# Single mutations in a minibinder against a Bacillaceae DUF1878 protein

The target was a DUF1878 domain-containing protein from Bacillaceae, and the sequence used may represent one domain of it.

Target sequence: MDLVKEVTLLKYRFELMKRMIQSDEYPFFMFVIDHEFEEEQVNALLKVLFTFNDRLTDGKVSIFAQSDHLFSQFNLPLDVLYSSEEPDLNEFKRYITKIFYQEFKLEYLLLSLKKQHIFVNVCDYLLEQL

Starting binder, 92 residues: MLILIEFKEEVSPELVEGLKEFLEELSQELGEESPDGKASFNFNLLVGDNGILVVFFQKLEEEVFDYVAESVEEFVEERYDEDEFTLTKYLN

A model of the two together, with the target as the first chain:
Amino acid sequence: MDLVKEVTLLKYRFELMKRMIQSDEYPFFMFVIDHEFEEEQVNALLKVLFTFNDRLTDGKVSIFAQSDHLFSQFNLPLDVLYSSEEPDLNEFKRYITKIFYQEFKLEYLLLSLKKQHIFVNVCDYLLEQL
Amino acid sequence: MLILIEFKEEVSPELVEGLKEFLEELSQELGEESPDGKASFNFNLLVGDNGILVVFFQKLEEEVFDYVAESVEEFVEERYDEDEFTLTKYLN
Repeated sequence: MDLVKEVTLLKYRFELMKRMIQSDEYPFFMFVIDHEFEEEQVNALLKVLFTFNDRLTDGKVSIFAQSDHLFSQFNLPLDVLYSSEEPDLNEFKRYITKIFYQEFKLEYLLLSLKKQHIFVNVCDYLLEQL
Repeated sequence: MLILIEFKEEVSPELVEGLKEFLEELSQELGEESPDGKASFNFNLLVGDNGILVVFFQKLEEEVFDYVAESVEEFVEERYDEDEFTLTKYLN
């Protein structure tokens, strides 16, 4: 078995499938693909957005509260994320820097999420502060 | 769109896998019943100590979202009594 050949073939087949997809319906998925985000990075991002949504909507949900493997993996502050304090863009930027080593414009990430209807209210809130 | 399920007890890995499989099958069934496949959906499960968050990666028709939420509630009710969990729907 030639792993390099198999990975190369898989990448080619993936690129063909990508060309067949109308990406205007899935801009966040395309953003993830184009920037090579890992599943754990995506899940950490989604968890951060959920905590922001909860804090902005008078939330009292702590289903992740006492230990959070993904937040710990990225060295994110559980006590702040699960607090009742109003979040802001500066806090979000700090978490993005800890989750992602890939380079991208934050505006484009937030727009891709919004266009795919993922945490739209949080995305709007953050976009207004850019 | 989100579905939040909160439990009194710690969530088991078996429940998480079962729910994932259930939702994958439901998405496939809805896609097959839809003329253009638009009723199918993409999702992730985010698991906490005492809860599961279902995150949808698209806007579902309200009727489809309500049906999915009811189906998830029925799935959980087969395994837990009504006083052992709560289910909350979040719109975008």

The site on the target combined helical residues, including Phe28, Phe29, Asn43, Leu46, Lys47 and Phe50, with loop residues, including Val61, Ile63, Phe64 and His117 to Phe119. All structures and binding outcomes were computed, and none was measured. Each trial made one mutation in the parent sequence, meaning the best design up to that point.

## F56K

Binder Phe56, in strand 3, only grazed target Ile118. With F56K, the predicted affinity fell sharply. The variant could not be placed on the target with confidence. So slight a contact hardly explains the loss, and the phenylalanine may instead have supported the binder's own fold.

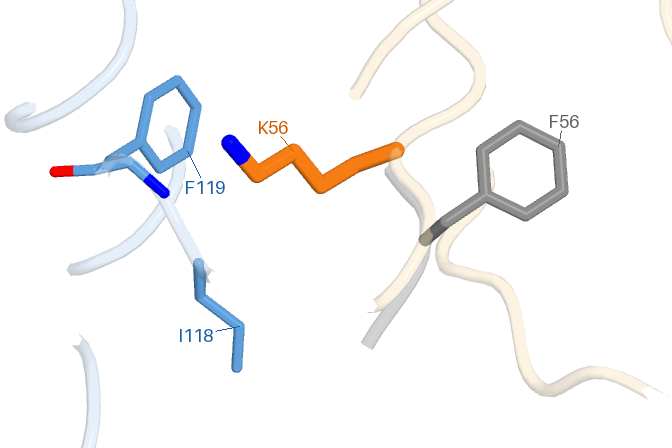
F56K overlaid on the parent pose near target Ile118 and Phe119, with the old side chain gray, the new one orange and target residues blue. These views use one predicted model apiece and draw its polar contacts as dashes; the text goes by what most predictions agree on, which may be fewer bonds.

## K59H

Binder Lys59, in a loop, rested against target His117. Predicted affinity after K59H was greatly diminished relative to the parent sequence. No reliable pose emerged. Histidine is shorter, less flexible and mostly uncharged, so lysine's reach or charge may have mattered.

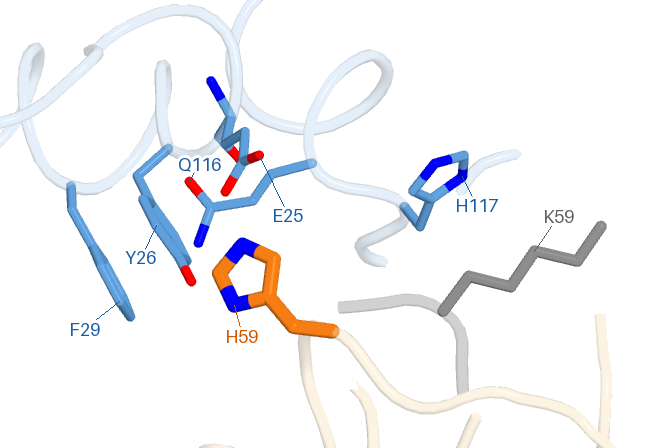
K59H overlaid on the parent pose, with target Glu25, Tyr26, Phe29, Gln116 and His117.

## L4E

Binder Leu4, in strand 1, packed against target Val61 and Ile63. After L4E, the binder was predicted to hold the target about as tightly as the parent sequence did. Glu4 only brushed target Phe50 and Ile63, suggesting that close packing here was dispensable. The mutation was not kept.

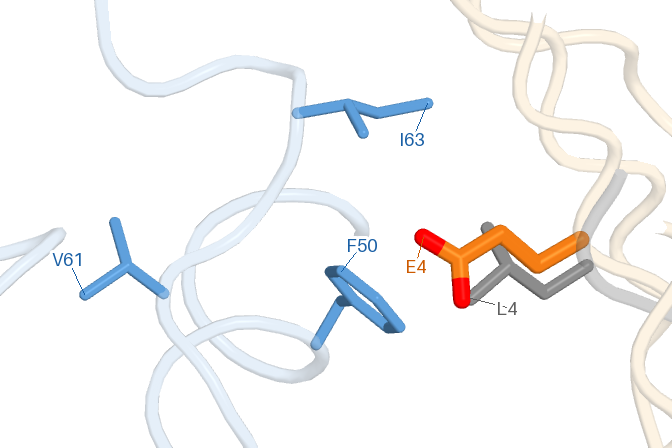
L4E with target Phe50, Val61 and Ile63.

## L53F

Binder Leu53, in strand 3, lay against target Phe50. According to the model, L53F likely diminished binding. Phe53 contacted both Phe50 and Phe64 of the target, but the added contact brought no benefit. A rigid ring may have fitted between these aromatic residues less well than leucine.

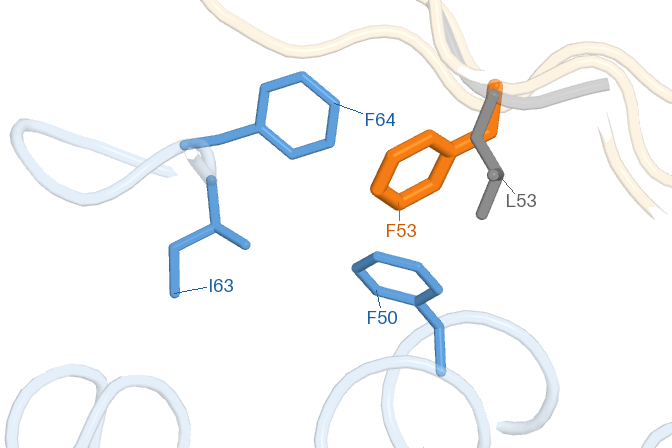
L53F with target Phe50, Ile63 and Phe64.

## E25D

Binder Glu25, in helix 1, had no persistent contact with the target. The E25D variant's predicted affinity was higher than that of the parent sequence. Asp25, with the same charge on a shorter side chain, also made no lasting contact, so the interface did not explain the gain. E25D was carried forward.

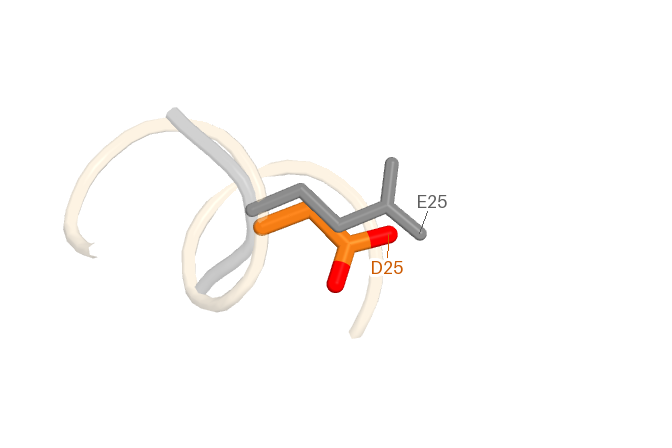
E25D, with no target residue close enough to be drawn.

## L4D

Binder Leu4 still lay against target Val61 and Ile63. The modelled interaction of the L4D variant lost a great deal of strength against the parent sequence. Asp4 only skimmed target Phe50, and the backbone hydrogen bond between binder Asp49 and target Ile63 disappeared. Since glutamate had been tolerated, charge alone was an unlikely cause. Aspartate holds its charge nearer the backbone and is poorly suited to strands, which may have unsettled this edge of the interface.

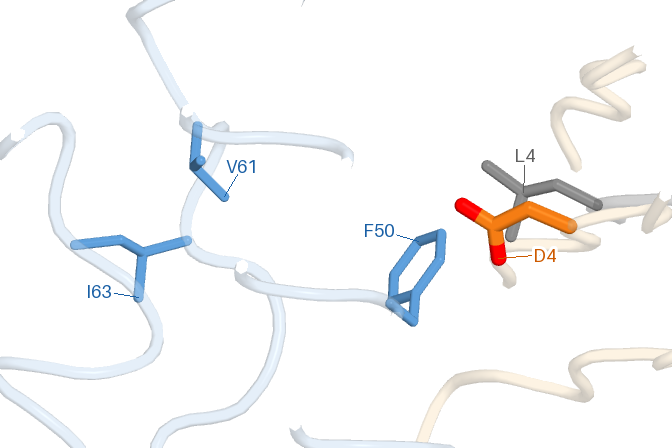
L4D with target Phe50, Val61 and Ile63.

## F57M

Binder Phe57, in a loop, packed against target Phe29, Leu46 and Ile118, and its backbone hydrogen-bonded to target Gln116. When the binder was modified by F57M, its predicted affinity rose. Met57 preserved all these interactions and also reached target Phe28, while binder Asn44 gained contact with target Leu46. The flexible, unbranched methionine probably followed this hydrophobic surface better than a ring could. F57M joined E25D in the parent sequence.

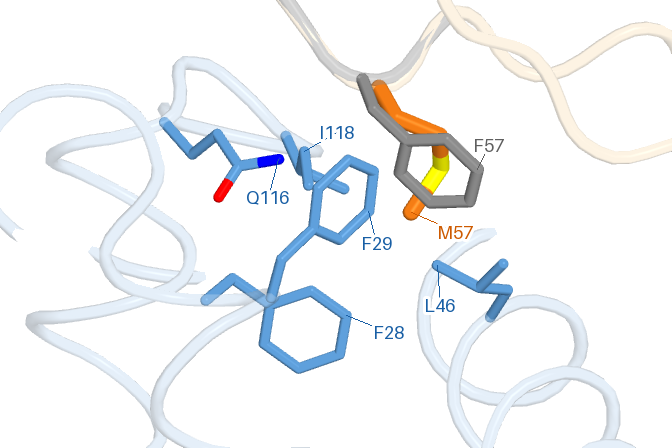
F57M with target Phe28, Phe29, Leu46, Gln116 and Ile118.

## E17S

Binder Glu17, in helix 1, made no consistent contact with the target. With E17S, the predicted affinity of the parent sequence was retained. Ser17 likewise stayed clear of the target, which probably explains why removing the charge mattered little. The mutation was not adopted.

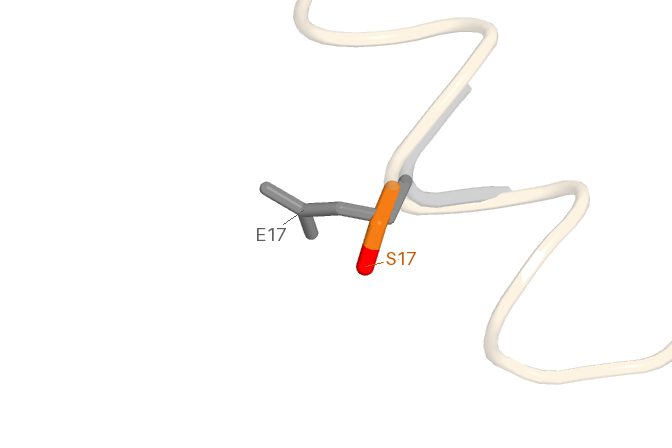
E17S, with no target residue near enough to be shown.

## N92S

In the current parent, the binder's C-terminal Asn92 hydrogen-bonded to target Asn53. After N92S, the binder was expected to hold on about as tightly as before. The shorter Ser92 made only glancing contact with target Asn53 and Asn121. A hydrogen bond at a mobile chain end probably contributed little, and Asn92 stayed.

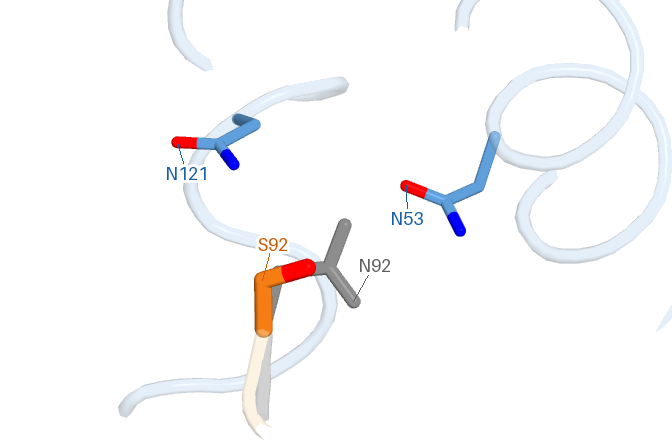
N92S with target Asn53 and Asn121.

## L53K

Binder Leu53 packed against the ring of target Phe50. The model indicated that L53K likely weakened binding by a large margin. Lys53 lay against target Phe50 and Phe64, and binder Leu4 lost contact with target Val61. Placing a charge in this nonpolar patch was probably costly. Together with L53F, the result suggested a preference for a compact aliphatic side chain.

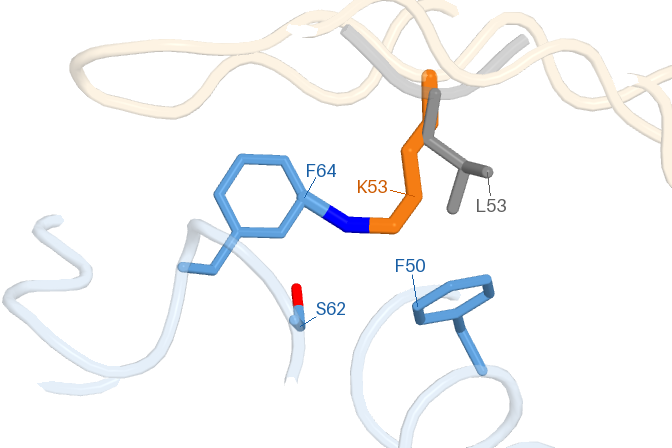
L53K with target Phe50, Ser62 and Phe64.

## K59N

Binder Lys59 retained its contact with target His117 in the parent sequence. The K59N variant's computed affinity was far lower. As with histidine, no dependable pose was obtained. Both replacements shortened the side chain and gave up its full positive charge, so the trials could not separate these two possible causes.

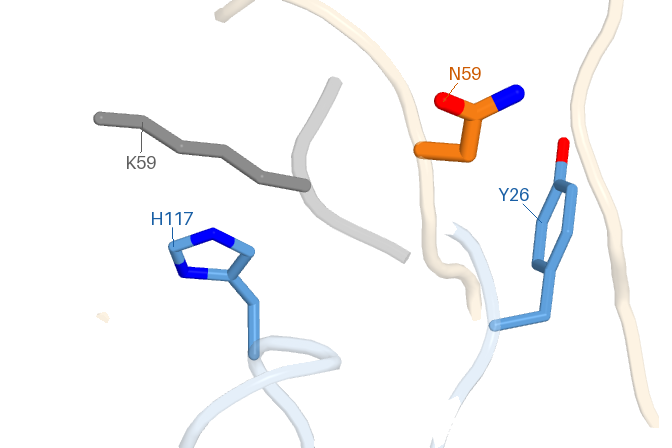
K59N overlaid on the parent pose, with target Tyr26 and His117.

## N50E

Binder Asn50, in a loop, lightly touched target Ile63. The modelled interaction of the N50E variant kept the strength of the parent sequence. Glu50 touched Ile63 just as lightly, and its charge could probably remain in solvent. The hydrogen bond from binder Asn92 to target Asn53 was lost, again without evident cost. N50E was not retained.

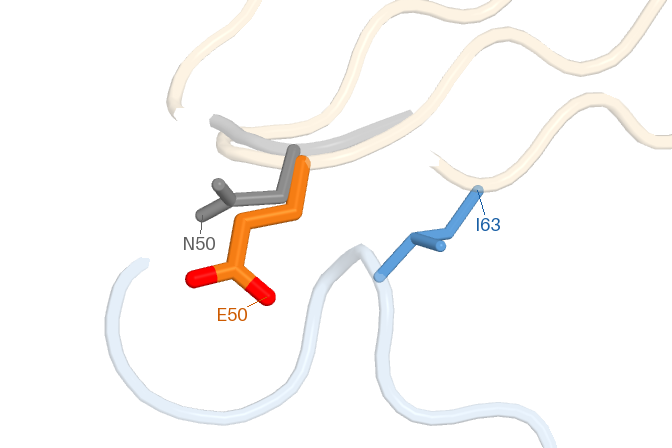
N50E with target Ile63.

## L2Q

Binder Leu2, in strand 1, now packed against target Phe50 and Phe119. With L2Q, the predicted affinity for the target increased. Gln2 kept only the Phe119 contact, but binder Val55 came against target Phe119 and binder Tyr90 against target Phe50. Replacing the branched leucine may have let these residues settle onto the two rings, while the amide could face solvent. L2Q was added to the parent sequence.

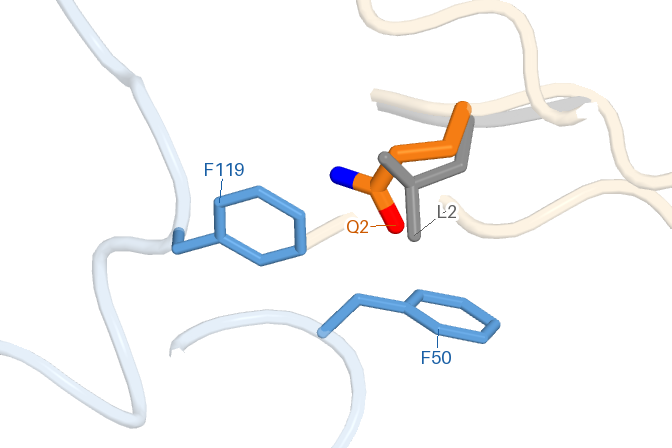
L2Q with target Phe50 and Phe119.

## M1W

The binder's N-terminal Met1 made marginal contact with target His117. Predicted affinity after M1W was reduced relative to the parent sequence. Trp1 found no stable contact, and the backbone of binder Val47 lost its hydrogen bond to target Lys47. The bulky indole may have shifted the binder slightly without offering any packing in return.

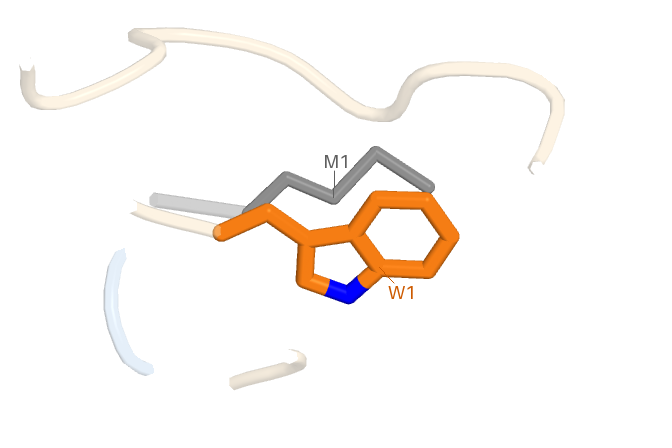
M1W, with no target residue within drawing range.

## T88K

Binder Thr88, in strand 4, had no sustained contact with the target. After T88K, the predicted grip on the target was about as tight as that of the parent sequence. Lys88 formed a salt bridge with target Asp58, and binder Asp49 packed against target Ser67. However, binder Leu4 left target Val61 and Ile63, and Asp49 lost its backbone hydrogen bond to Ile63. These gains and losses may have cancelled, and the mutation was not kept.

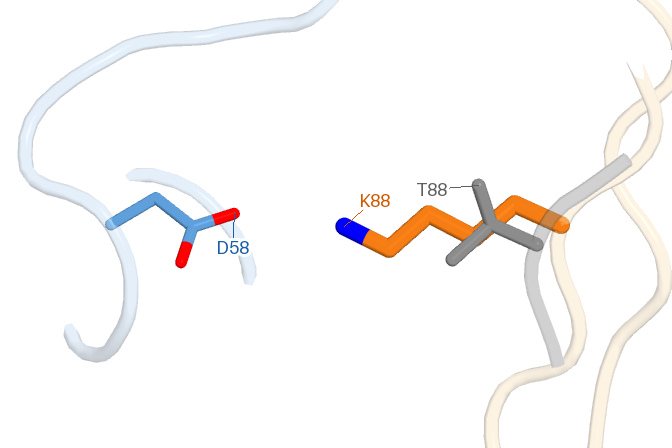
T88K with target Asp58.

## G48P

Binder Gly48, in strand 2, lay just within reach of target Ile63, Phe64 and Asp68. By the model's estimate, G48P likely diminished binding. Pro48 packed against target Phe64, and binder Asp49 against target Ser67. Binder Leu4 lost its contacts with target Val61 and Ile63, and the backbone hydrogen bond from binder Val47 to target Lys47 was broken. Proline restricts the backbone and lacks an amide hydrogen, so it probably distorted the strand.

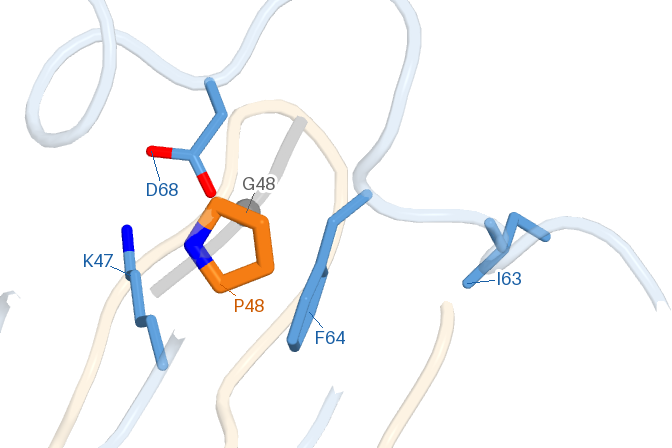
G48P with target Lys47, Ile63, Phe64 and Asp68.

## Final design and the preferences of the target

The best design was L2Q/E25D/F57M. It was predicted to bind far better than the starting binder, and its interface was modelled with confidence.

Final sequence: MQILIEFKEEVSPELVEGLKEFLEDLSQELGEESPDGKASFNFNLLVGDNGILVVFMQKLEEEVFDYVAESVEEFVEERYDEDEFTLTKYLN

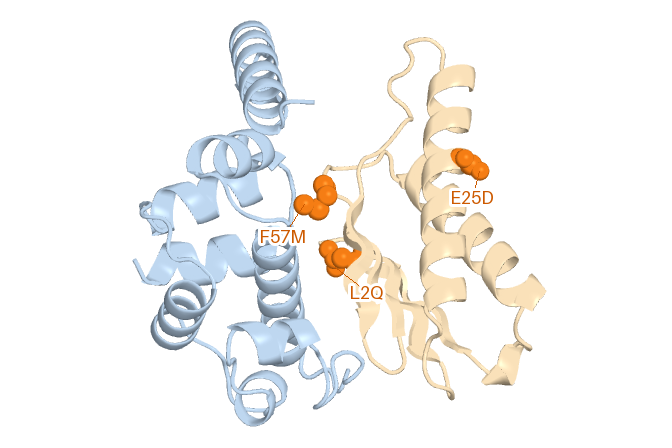
The final complex, with the target pale blue, the binder pale orange and the side chains that differ from the start as orange spheres.

The predictions favored close coverage of the target's hydrophobic patches by nonpolar side chains of moderate size. Flexible methionine at binder position 57 suited target Phe28, Phe29, Leu46 and Ile118, and leucine at 53 suited target Phe50 and Phe64. Glutamine was preferred to leucine at 2, where it shared target Phe119 with binder Val55 while binder Tyr90 covered target Phe50. Binder Lys59, beside target His117, and Phe56 were best left in place. Binder Leu46 and Asn44, which met the target helix around Asn43, also lay in the interface but were not varied.

The predictions disfavored lysine at binder positions 53 and 56, phenylalanine at 53, histidine or asparagine at 59, proline at 48 and tryptophan at 1. Position 4 accepted leucine or glutamate but not aspartate. The changes tried at 17, 50, 88 and 92 made little difference, and aspartate at 25 was favored for reasons the contacts did not reveal. An added contact, even a salt bridge, did not by itself raise predicted affinity; the favored interface mutations were those that extended nonpolar packing while preserving the backbone hydrogen bonds.